User: The target is an Arm DNA-binding domain-containing protein from Gammaproteobacteria.

Target sequence: MGLKCLSGRTGNKRFLLRYTVHGTKKSISIGRLPEIDVGTARQIARRHKEAIALGNDPKAERDNYRAMPTLGEFFHQTYVPYIKRHKKSWDKDVQRFTQYIEPRLGKIRYCDLRAREIQQVLFDMLEGRIHGQQYAP

Starting minibinder: MKLKDFKKLSPLEKISVLMDLMGEATDFKPYQAEMKAKGIDIEPSTEFLENQLLLLEILEAEGKIFGDENTEEIEKRKEKIKKLLKQ

Structure prediction before any mutation:
Amino acid sequence: MGLKCLSGRTGNKRFLLRYTVHGTKKSISIGRLPEIDVGTARQIARRHKEAIALGNDPKAERDNYRAMPTLGEFFHQTYVPYIKRHKKSWDKDVQRFTQYIEPRLGKIRYCDLRAREIQQVLFDMLEGRIHGQQYAP
Amino acid sequence: MKLKDFKKLSPLEKISVLMDLMGEATDFKPYQAEMKAKGIDIEPSTEFLENQLLLLEILEAEGKIFGDENTEEIEKRKEKIKKLLKQ
Repeated sequence: MGLKCLSGRTGNKRFLLRYTVHGTKKSISIGRLPEIDVGTARQIARRHKEAIALGNDPKAERDNYRAMPTLGEFFHQTYVPYIKRHKKSWDKDVQRFTQYIEPRLGKIRYCDLRAREIQQVLFDMLEGRIHGQQYAP
Repeated sequence: MKLKDFKKLSPLEKISVLMDLMGEATDFKPYQAEMKAKGIDIEPSTEFLENQLLLLEILEAEGKIFGDENTEEIEKRKEKIKKLLKQ
């Protein structure tokens, strides 16, 4: 169990951590040379090993995070179909979300949303200050 | 509607109400300015002000659920609306 550096068929080198959770062998990818050097890979591996020691599973957490919808995905895939069935002015909701909210928040997954950031976007929307182009500080 | 009524709604119904409240607020200032250019002074109605207060109460309540405790901006906006309601 531990940090591994694997060489691919094209000479690409990558780092992963192999570990065991509840009797199951798992691995989690850390990164590739040259973007991640050996020192950085060791630092990341130590963080994963600490989480494993506390009873967590880094691979499962990463998979769950990657599967979590973003605010934009939720809005377009779940909310829009709902309002098309329940709301005559559904197109106004789409217009306002895409103009004021989605540019700053749409790519953020649910677990990363913070109430203060949401509130700031909404306050700026109330003042007419925020479009996708205008949110760049 | 009151905050207690809002809290009974399903998640999708809550979002729909929030979008309506936000839309009303976002539309008001441009409309007011358009009418003023025509020589007509439009004042916010009691109903509009009450809806804006509800929006702020909702944002405050939802922020506490997420563990954000800075409500200073919300309280400033709530006090401004409350003063207008008493005129």

All structures and binding effects here are computed predictions, not experimental measurements.

The first candidate changes binder methionine 22 to leucine and phenylalanine 66 to methionine. The old residues touch target Leu122, Met125 and Leu126, and target Ala115, respectively. What happens?

Model: It is predicted to bind more tightly and becomes the parent. The leucine keeps target Leu122 and Met125, while the methionine reaches Arg114 as well as Ala115. A flexible chain may fit better there, but neither mutation can be credited alone.

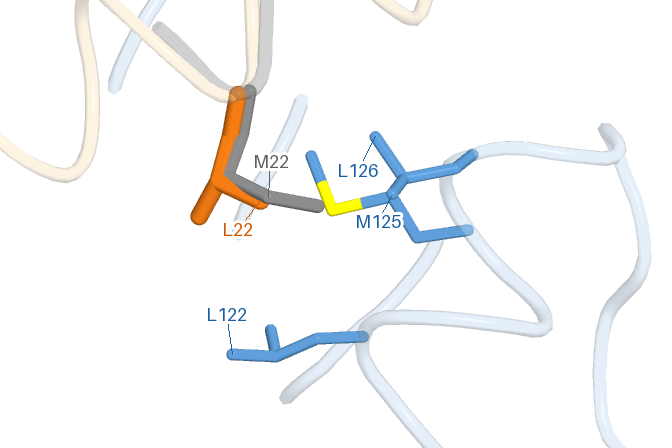
Methionine 22 (gray) to leucine (orange), with target Leu122, Met125 and Leu126 in blue. The close-ups each come from a single predicted structure, whose polar contacts are dashed; the text counts only contacts that most of the models share.

User: What about leucine 12 to valine, leucine 56 to phenylalanine and glycine 63 to glutamine? On the target, the first rests against Tyr79 and Tyr82, the second grazes Phe123, and the third grazes Ala115 and Gln119.

Model: The calculation disfavors this. Valine keeps both tyrosines, phenylalanine meets target Phe123 and Leu126, and glutamine hydrogen-bonds to Gln119. However, binder Met19, Thr26 and Leu55 lose contacts, suggesting a cost to existing packing.

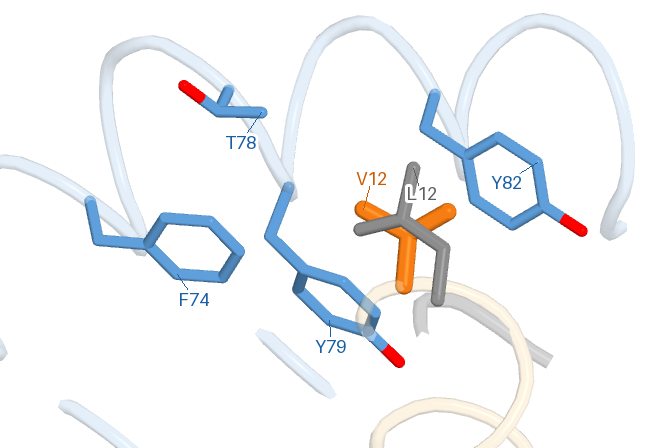
Leucine 12 to valine, beside target Tyr79 and Tyr82.

User: And aspartate 27 to alanine, leucine 55 to proline and glutamate 73 to glutamine? The aspartate forms a salt bridge with target Arg96, and the others touch Leu126 and Phe123, respectively.

Model: The predicted effect is strongly negative. Glutamine retains target Phe123, but alanine and proline make no lasting contact. Proline, lacking a backbone amide hydrogen, probably also disturbs the binder's third helix.

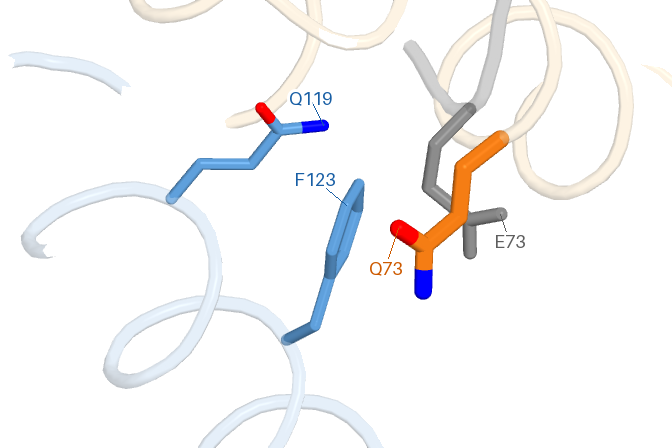
Glutamate 73 to glutamine, with target Gln119 and Phe123.

User: Next come leucine 12 to isoleucine, leucine 55 to methionine and arginine 77 to valine. The leucines touch the target's tyrosine pair and Leu126. The arginine, in helix four, lies against target Phe123 and pairs with Glu127.

Model: This candidate is predicted to bind much more weakly. Isoleucine and methionine keep their partners, but valine loses the salt bridge and only brushes target Phe123. Arginine's combination of reach and charge is the likeliest loss.

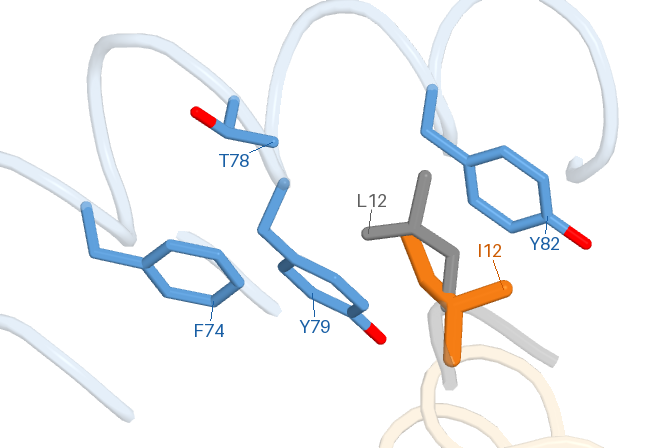
Leucine 12 to isoleucine, near target Tyr79 and Tyr82.

User: How about leucine 22 to tyrosine, aspartate 27 to asparagine and aspartate 68 to arginine? The first touches target Leu122 and Met125, and the second pairs with Arg96. The third, in a loop, touches target Arg114 and hydrogen-bonds to the backbone of Ala115 and Arg116.

Model: It is heavily disfavored by the calculation. No reliable binding arrangement emerges, so contacts cannot explain it. An arginine might be repelled by target Arg114 and Arg116.

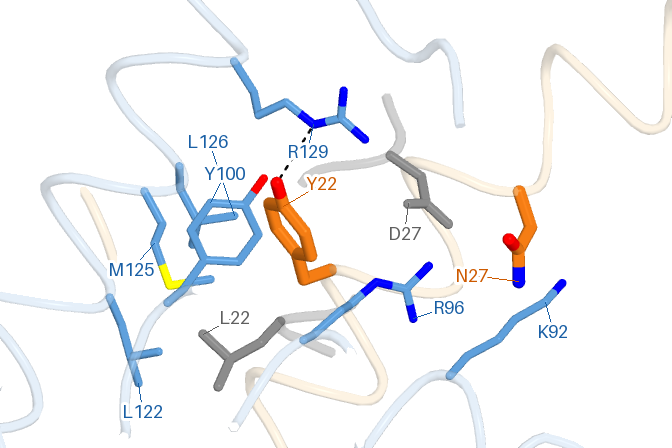
Leucine 22 to tyrosine and aspartate 27 to asparagine, with target Arg96, Leu122 and Met125.

User: What of leucine 12 to alanine and threonine 26 to serine, both in helix two? The leucine contacts target Tyr79 and Tyr82, the threonine Met125 and Leu126.

Model: Weaker binding is predicted. Alanine keeps only target Tyr82, and serine just skims Arg96 and Met125. Both mutations remove carbon, probably leaving hydrophobic surface less covered.

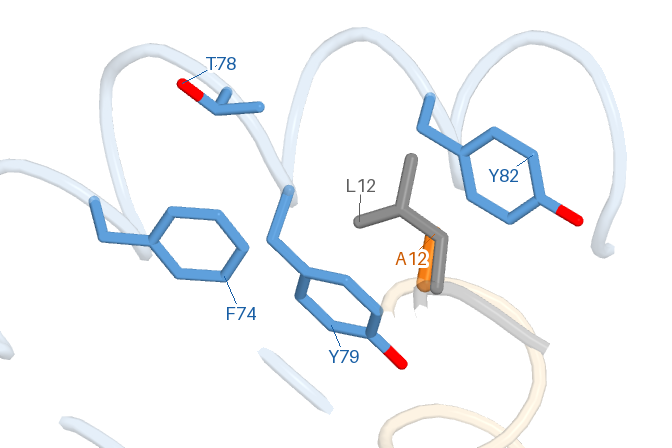
Leucine 12 to alanine, with target Tyr79 and Tyr82.

User: Consider glutamate 13 to serine and arginine 77 to isoleucine. The glutamate grazes target Tyr82, and the arginine holds Phe123 and Glu127.

Model: The calculation strongly disfavors the pair. Serine hydrogen-bonds to target Tyr82 and isoleucine meets Phe123 and Ile130, but these gains apparently cannot replace the salt bridge.

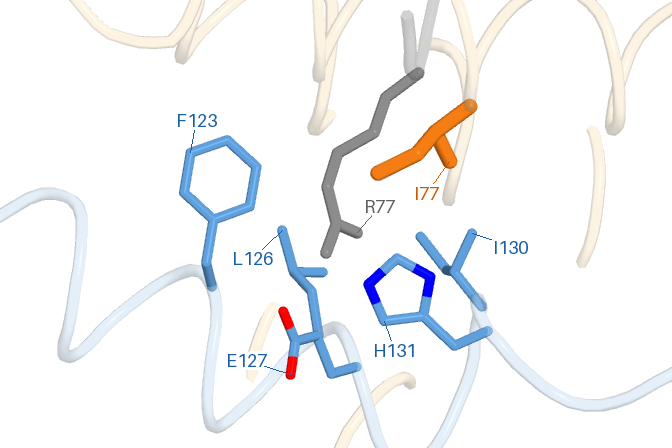
Arginine 77 to isoleucine, with target Phe123, Glu127 and Ile130.

User: What about threonine 26 to valine, lysine 29 to asparagine and glutamate 69 to tyrosine? The threonine touches target Met125 and Leu126, the lysine pairs with Glu127, and the glutamate's backbone hydrogen-bonds to Arg116.

Model: The predicted effect is positive, and all three mutations join the parent. Valine sits against target Tyr100 and Met125, and asparagine trades the salt bridge for a hydrogen bond to the Leu126 backbone. Tyrosine keeps the loop's bond and adds contact with target Gln119. Extra nonpolar packing may help, though the contributions cannot be separated.

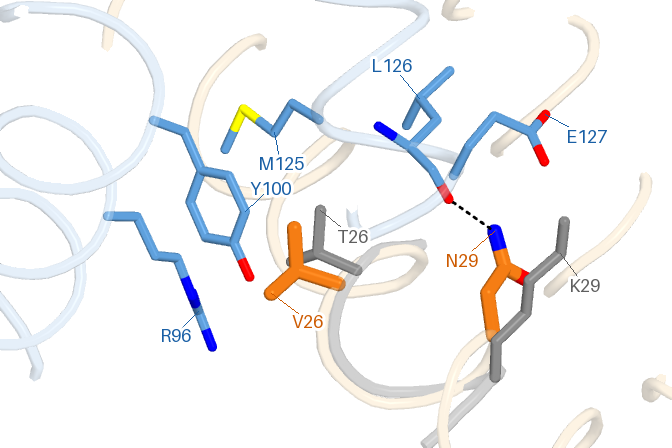
Threonine 26 to valine and lysine 29 to asparagine, with target Tyr100, Met125, Leu126 and Glu127.

User: Now take leucine 59 to glutamine, glycine 63 to lysine and arginine 77 to lysine. The leucine's backbone hydrogen-bonds to target Gln119, the glycine grazes Ala115 and Gln119, and the arginine engages Phe123 and Glu127.

Model: This is predicted to bind far more weakly than the new parent. Its placement is too uncertain to read contacts from. Possibly helix three tolerates polar side chains poorly here.

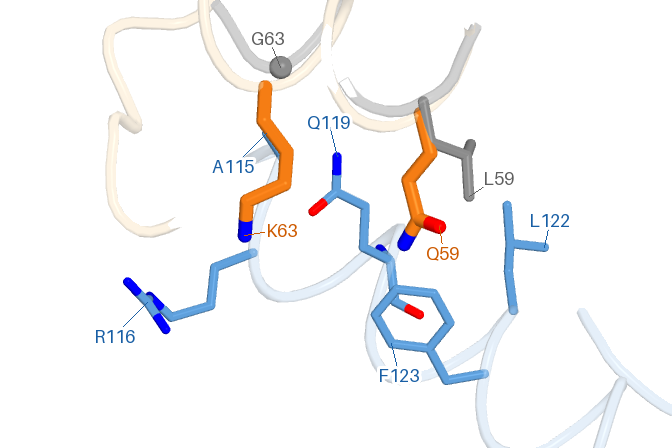
Leucine 59 to glutamine and glycine 63 to lysine, overlaid on the parent's pose, with target Ala115, Arg116 and Gln119.

User: And leucine 12 to isoleucine, leucine 22 to methionine and valine 26 to serine? The first now touches target Phe74, Tyr79 and Tyr82; the second Leu122, Met125 and Leu126; the third Tyr100 and Met125.

Model: The predicted effect is negative. Isoleucine loses target Phe74, while the other two keep their partners. Binder Leu59 and Asp68 lose backbone hydrogen bonds, so small shape changes may loosen distant contacts.

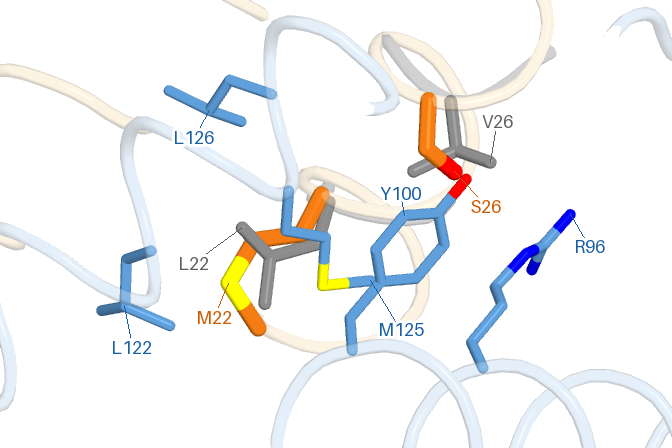
Leucine 22 to methionine and valine 26 to serine, with target Tyr100, Leu122 and Met125.

User: What follows from methionine 19 to alanine, glutamine 32 to methionine and aspartate 68 to glutamate? The methionine touches target Tyr79, Asp93 and Ile101, and the glutamine has no stable partner. The aspartate makes a backbone hydrogen bond and salt bridge with target Arg116.

Model: The candidate is disfavored by the calculation. Glutamate preserves both interactions and binder Met32 stays unengaged. Alanine hardly reaches the target, making lost packing the likely cause.

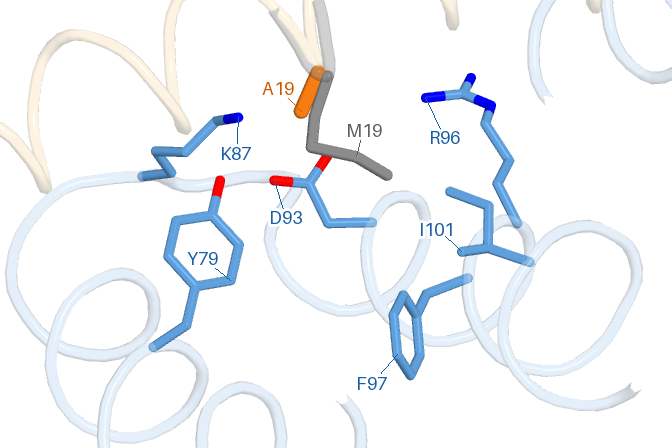
Methionine 19 to alanine, with target Tyr79, Asp93 and Ile101.

User: How do leucine 12 to lysine, valine 26 to serine and arginine 77 to phenylalanine fare? The originals meet the target's aromatic cluster around Tyr79, its Tyr100 and Met125, and its Phe123 and Glu127, respectively.

Model: Much weaker binding is predicted. The binder shifts, with lysine keeping only target Tyr82 and serine only Tyr100. Phenylalanine touches both old partners without a salt bridge. Both ends of the interface probably suffer.

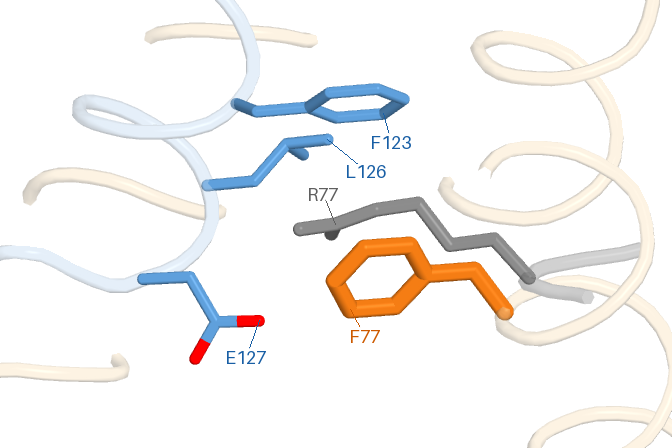
Arginine 77 to phenylalanine, with target Phe123 and Glu127.

User: Next are isoleucine 15 to tryptophan, glycine 23 to aspartate and asparagine 29 to glycine. The isoleucine touches target Phe74 and Tyr79, the glycine grazes Arg96, and the asparagine bonds to the Leu126 backbone.

Model: The calculation disfavors them. Tryptophan adds target Leu71, Phe75 and Phe97 and hydrogen-bonds to Tyr110. Aspartate pairs with target Arg96 but approaches Asp93, and glycine loses the backbone bond. Repulsion and lost hydrogen bonding may outweigh the extra packing.

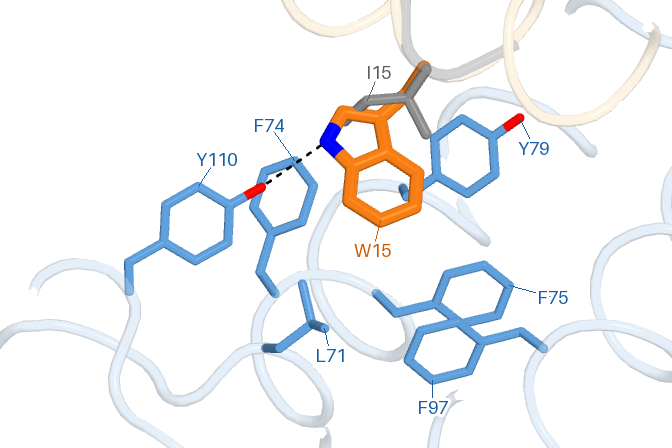
Isoleucine 15 to tryptophan, with target Phe74, Tyr79, Phe97 and Tyr110.

User: What about leucine 12 to alanine, glycine 23 to glutamate and valine 26 to serine? The leucine meets the target's aromatic cluster, the glycine brushes Arg96, and the valine touches Tyr100 and Met125.

Model: Here the predicted effect is large and negative. Alanine loses target Phe74 and Tyr79, and serine loses Tyr100. Glutamate hydrogen-bonds to the backbone of target Asp93 but nears its negative charge, which may compound the thinner packing.

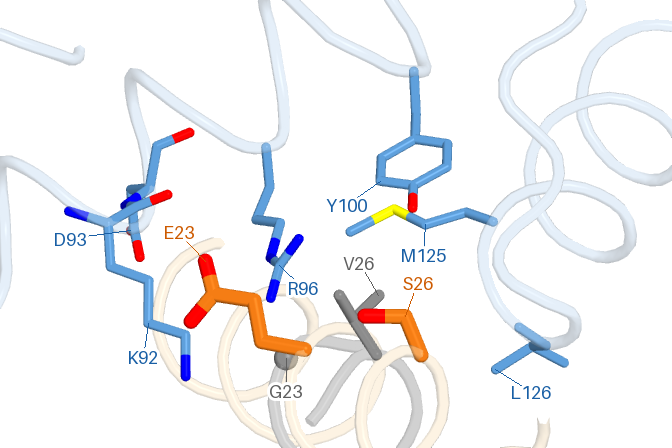
Valine 26 to serine and glycine 23 to glutamate, with target Asp93, Arg96 and Tyr100.

User: Consider glutamine 52 to alanine, leucine 59 to tyrosine and arginine 77 to tyrosine. The glutamine skims target Leu126, the leucine's backbone bonds to Gln119, and the arginine holds Phe123 and Glu127.

Model: This is predicted to bind far more weakly. Alanine makes no steady contact, binder Tyr59 lies against target Ile118, Gln119 and Leu122, and binder Tyr77 hydrogen-bonds to target Glu127. That neutral bond may be a poor substitute for a salt bridge, and binder Leu22 also loses packing.

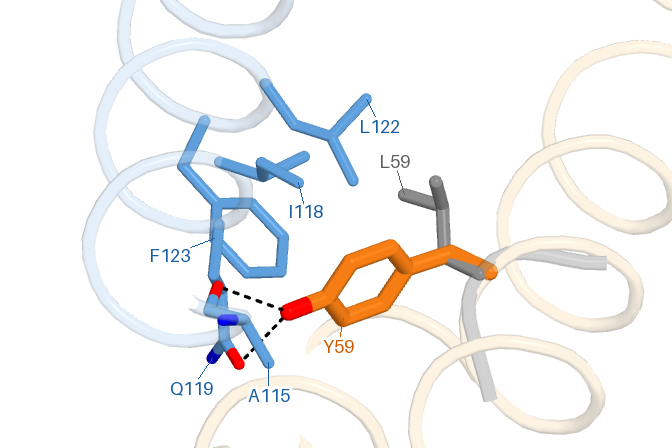
Leucine 59 to tyrosine, with target Ile118, Gln119 and Leu122.

User: And glycine 23 to threonine, valine 26 to phenylalanine and aspartate 68 to tryptophan? The glycine grazes target Arg96, the valine meets Tyr100 and Met125, and the aspartate pairs with Arg116.

Model: The calculation strongly disfavors this set. Threonine and phenylalanine both lean on target Arg96, but phenylalanine leaves Met125. Tryptophan reaches target Ala115 and Ile118, giving up both bonds to Arg116, while binder Met66 loses contacts. The bulk probably unseats the loop.

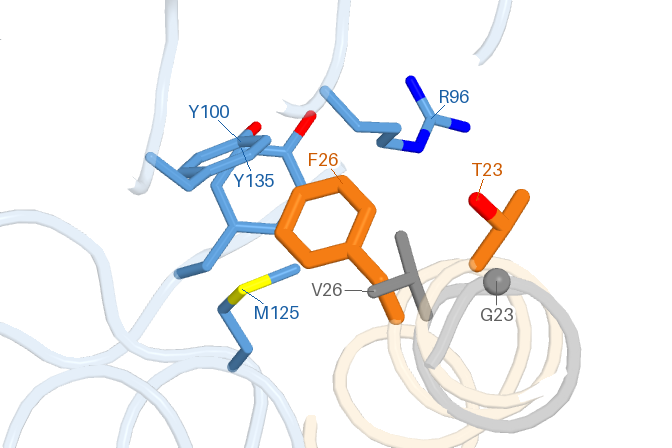
Valine 26 to phenylalanine and glycine 23 to threonine, with target Arg96, Tyr100 and Tyr135.

User: What of leucine 12 to tyrosine and arginine 77 to alanine? The leucine touches target Phe74, Tyr79 and Tyr82, the arginine Phe123 and Glu127.

Model: Binding is predicted to weaken. Tyrosine exchanges target Tyr79 for Thr78, and alanine keeps Phe123 without the salt bridge. Either loss could matter. The contacts do not explain why this is milder than other candidates replacing that arginine.

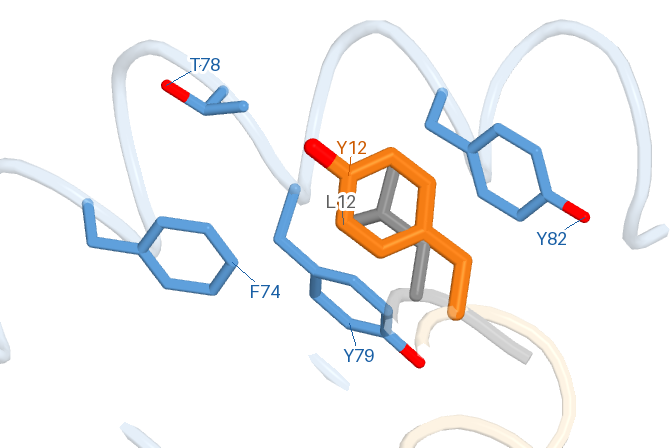
Leucine 12 to tyrosine, with target Phe74, Thr78, Tyr79 and Tyr82.

User: How about leucine 22 to phenylalanine, tyrosine 69 to phenylalanine and arginine 77 to valine? The leucine touches target Leu122, Met125 and Leu126, the tyrosine Arg116 and Gln119, and the arginine Phe123 and Glu127.

Model: The predicted effect is strongly negative. Binder Phe22 spreads to target Arg96, Tyr100 and Ile101 but leaves Leu126. Binder Phe69 loses the bond to target Arg116, and valine loses Glu127. Added packing again seems unable to offset lost polar interactions.

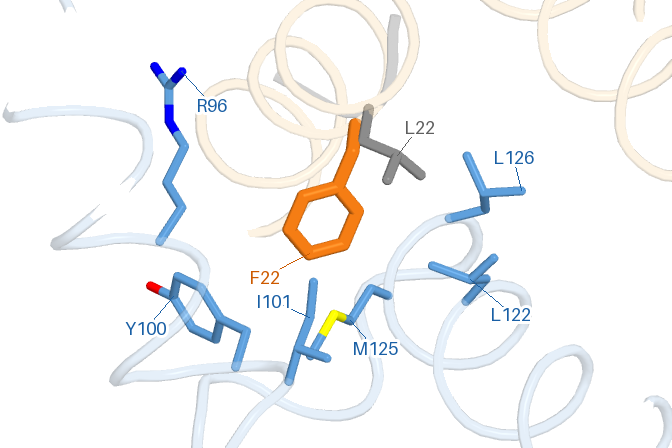
Leucine 22 to phenylalanine, with target Tyr100, Ile101, Leu122 and Met125.

User: Which design comes out best, and what does this target want?

Model: The best is the current parent: MKLKDFKKLSPLEKISVLMDLLGEAVDFNPYQAEMKAKGIDIEPSTEFLENQLLLLEILEAEGKIMGDYNTEEIEKRKEKIKKLLKQ

It carries methionine 22 to leucine, threonine 26 to valine, lysine 29 to asparagine, phenylalanine 66 to methionine and glutamate 69 to tyrosine, and is predicted to bind much more tightly than the start.

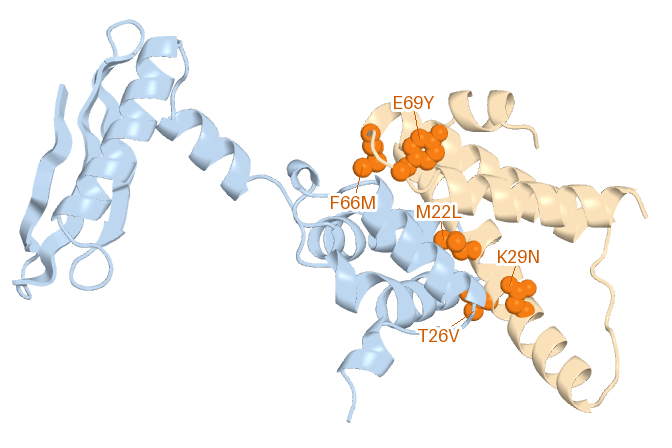
The final complex, with the target pale blue, the binder pale orange and the changed side chains as orange spheres.

Every candidate combines mutations, so individual preferences are inferences. The predictions favor medium-sized hydrophobic residues along helix two: binder Leu12, Ile15 and Met19 against the target's aromatic cluster around Tyr79, and binder Leu22 and Val26 against target Tyr100, Leu122, Met125 and Leu126. They also favor flexible binder Met66 beside target Ala115, and binder Tyr69 against target Gln119.

Among polar contacts, they favor binder Arg77 spanning target Phe123 and Glu127, an acidic binder residue 68 pairing with target Arg116, and hydrogen bonds from binder Asn29 and the Leu59 backbone.

They disfavor candidates that replace binder Arg77, shrink the hydrophobic anchors, put proline in helix three or bring negative charge near target Asp93. Larger aromatics often add contacts, but do not improve predicted binding when established interactions are lost.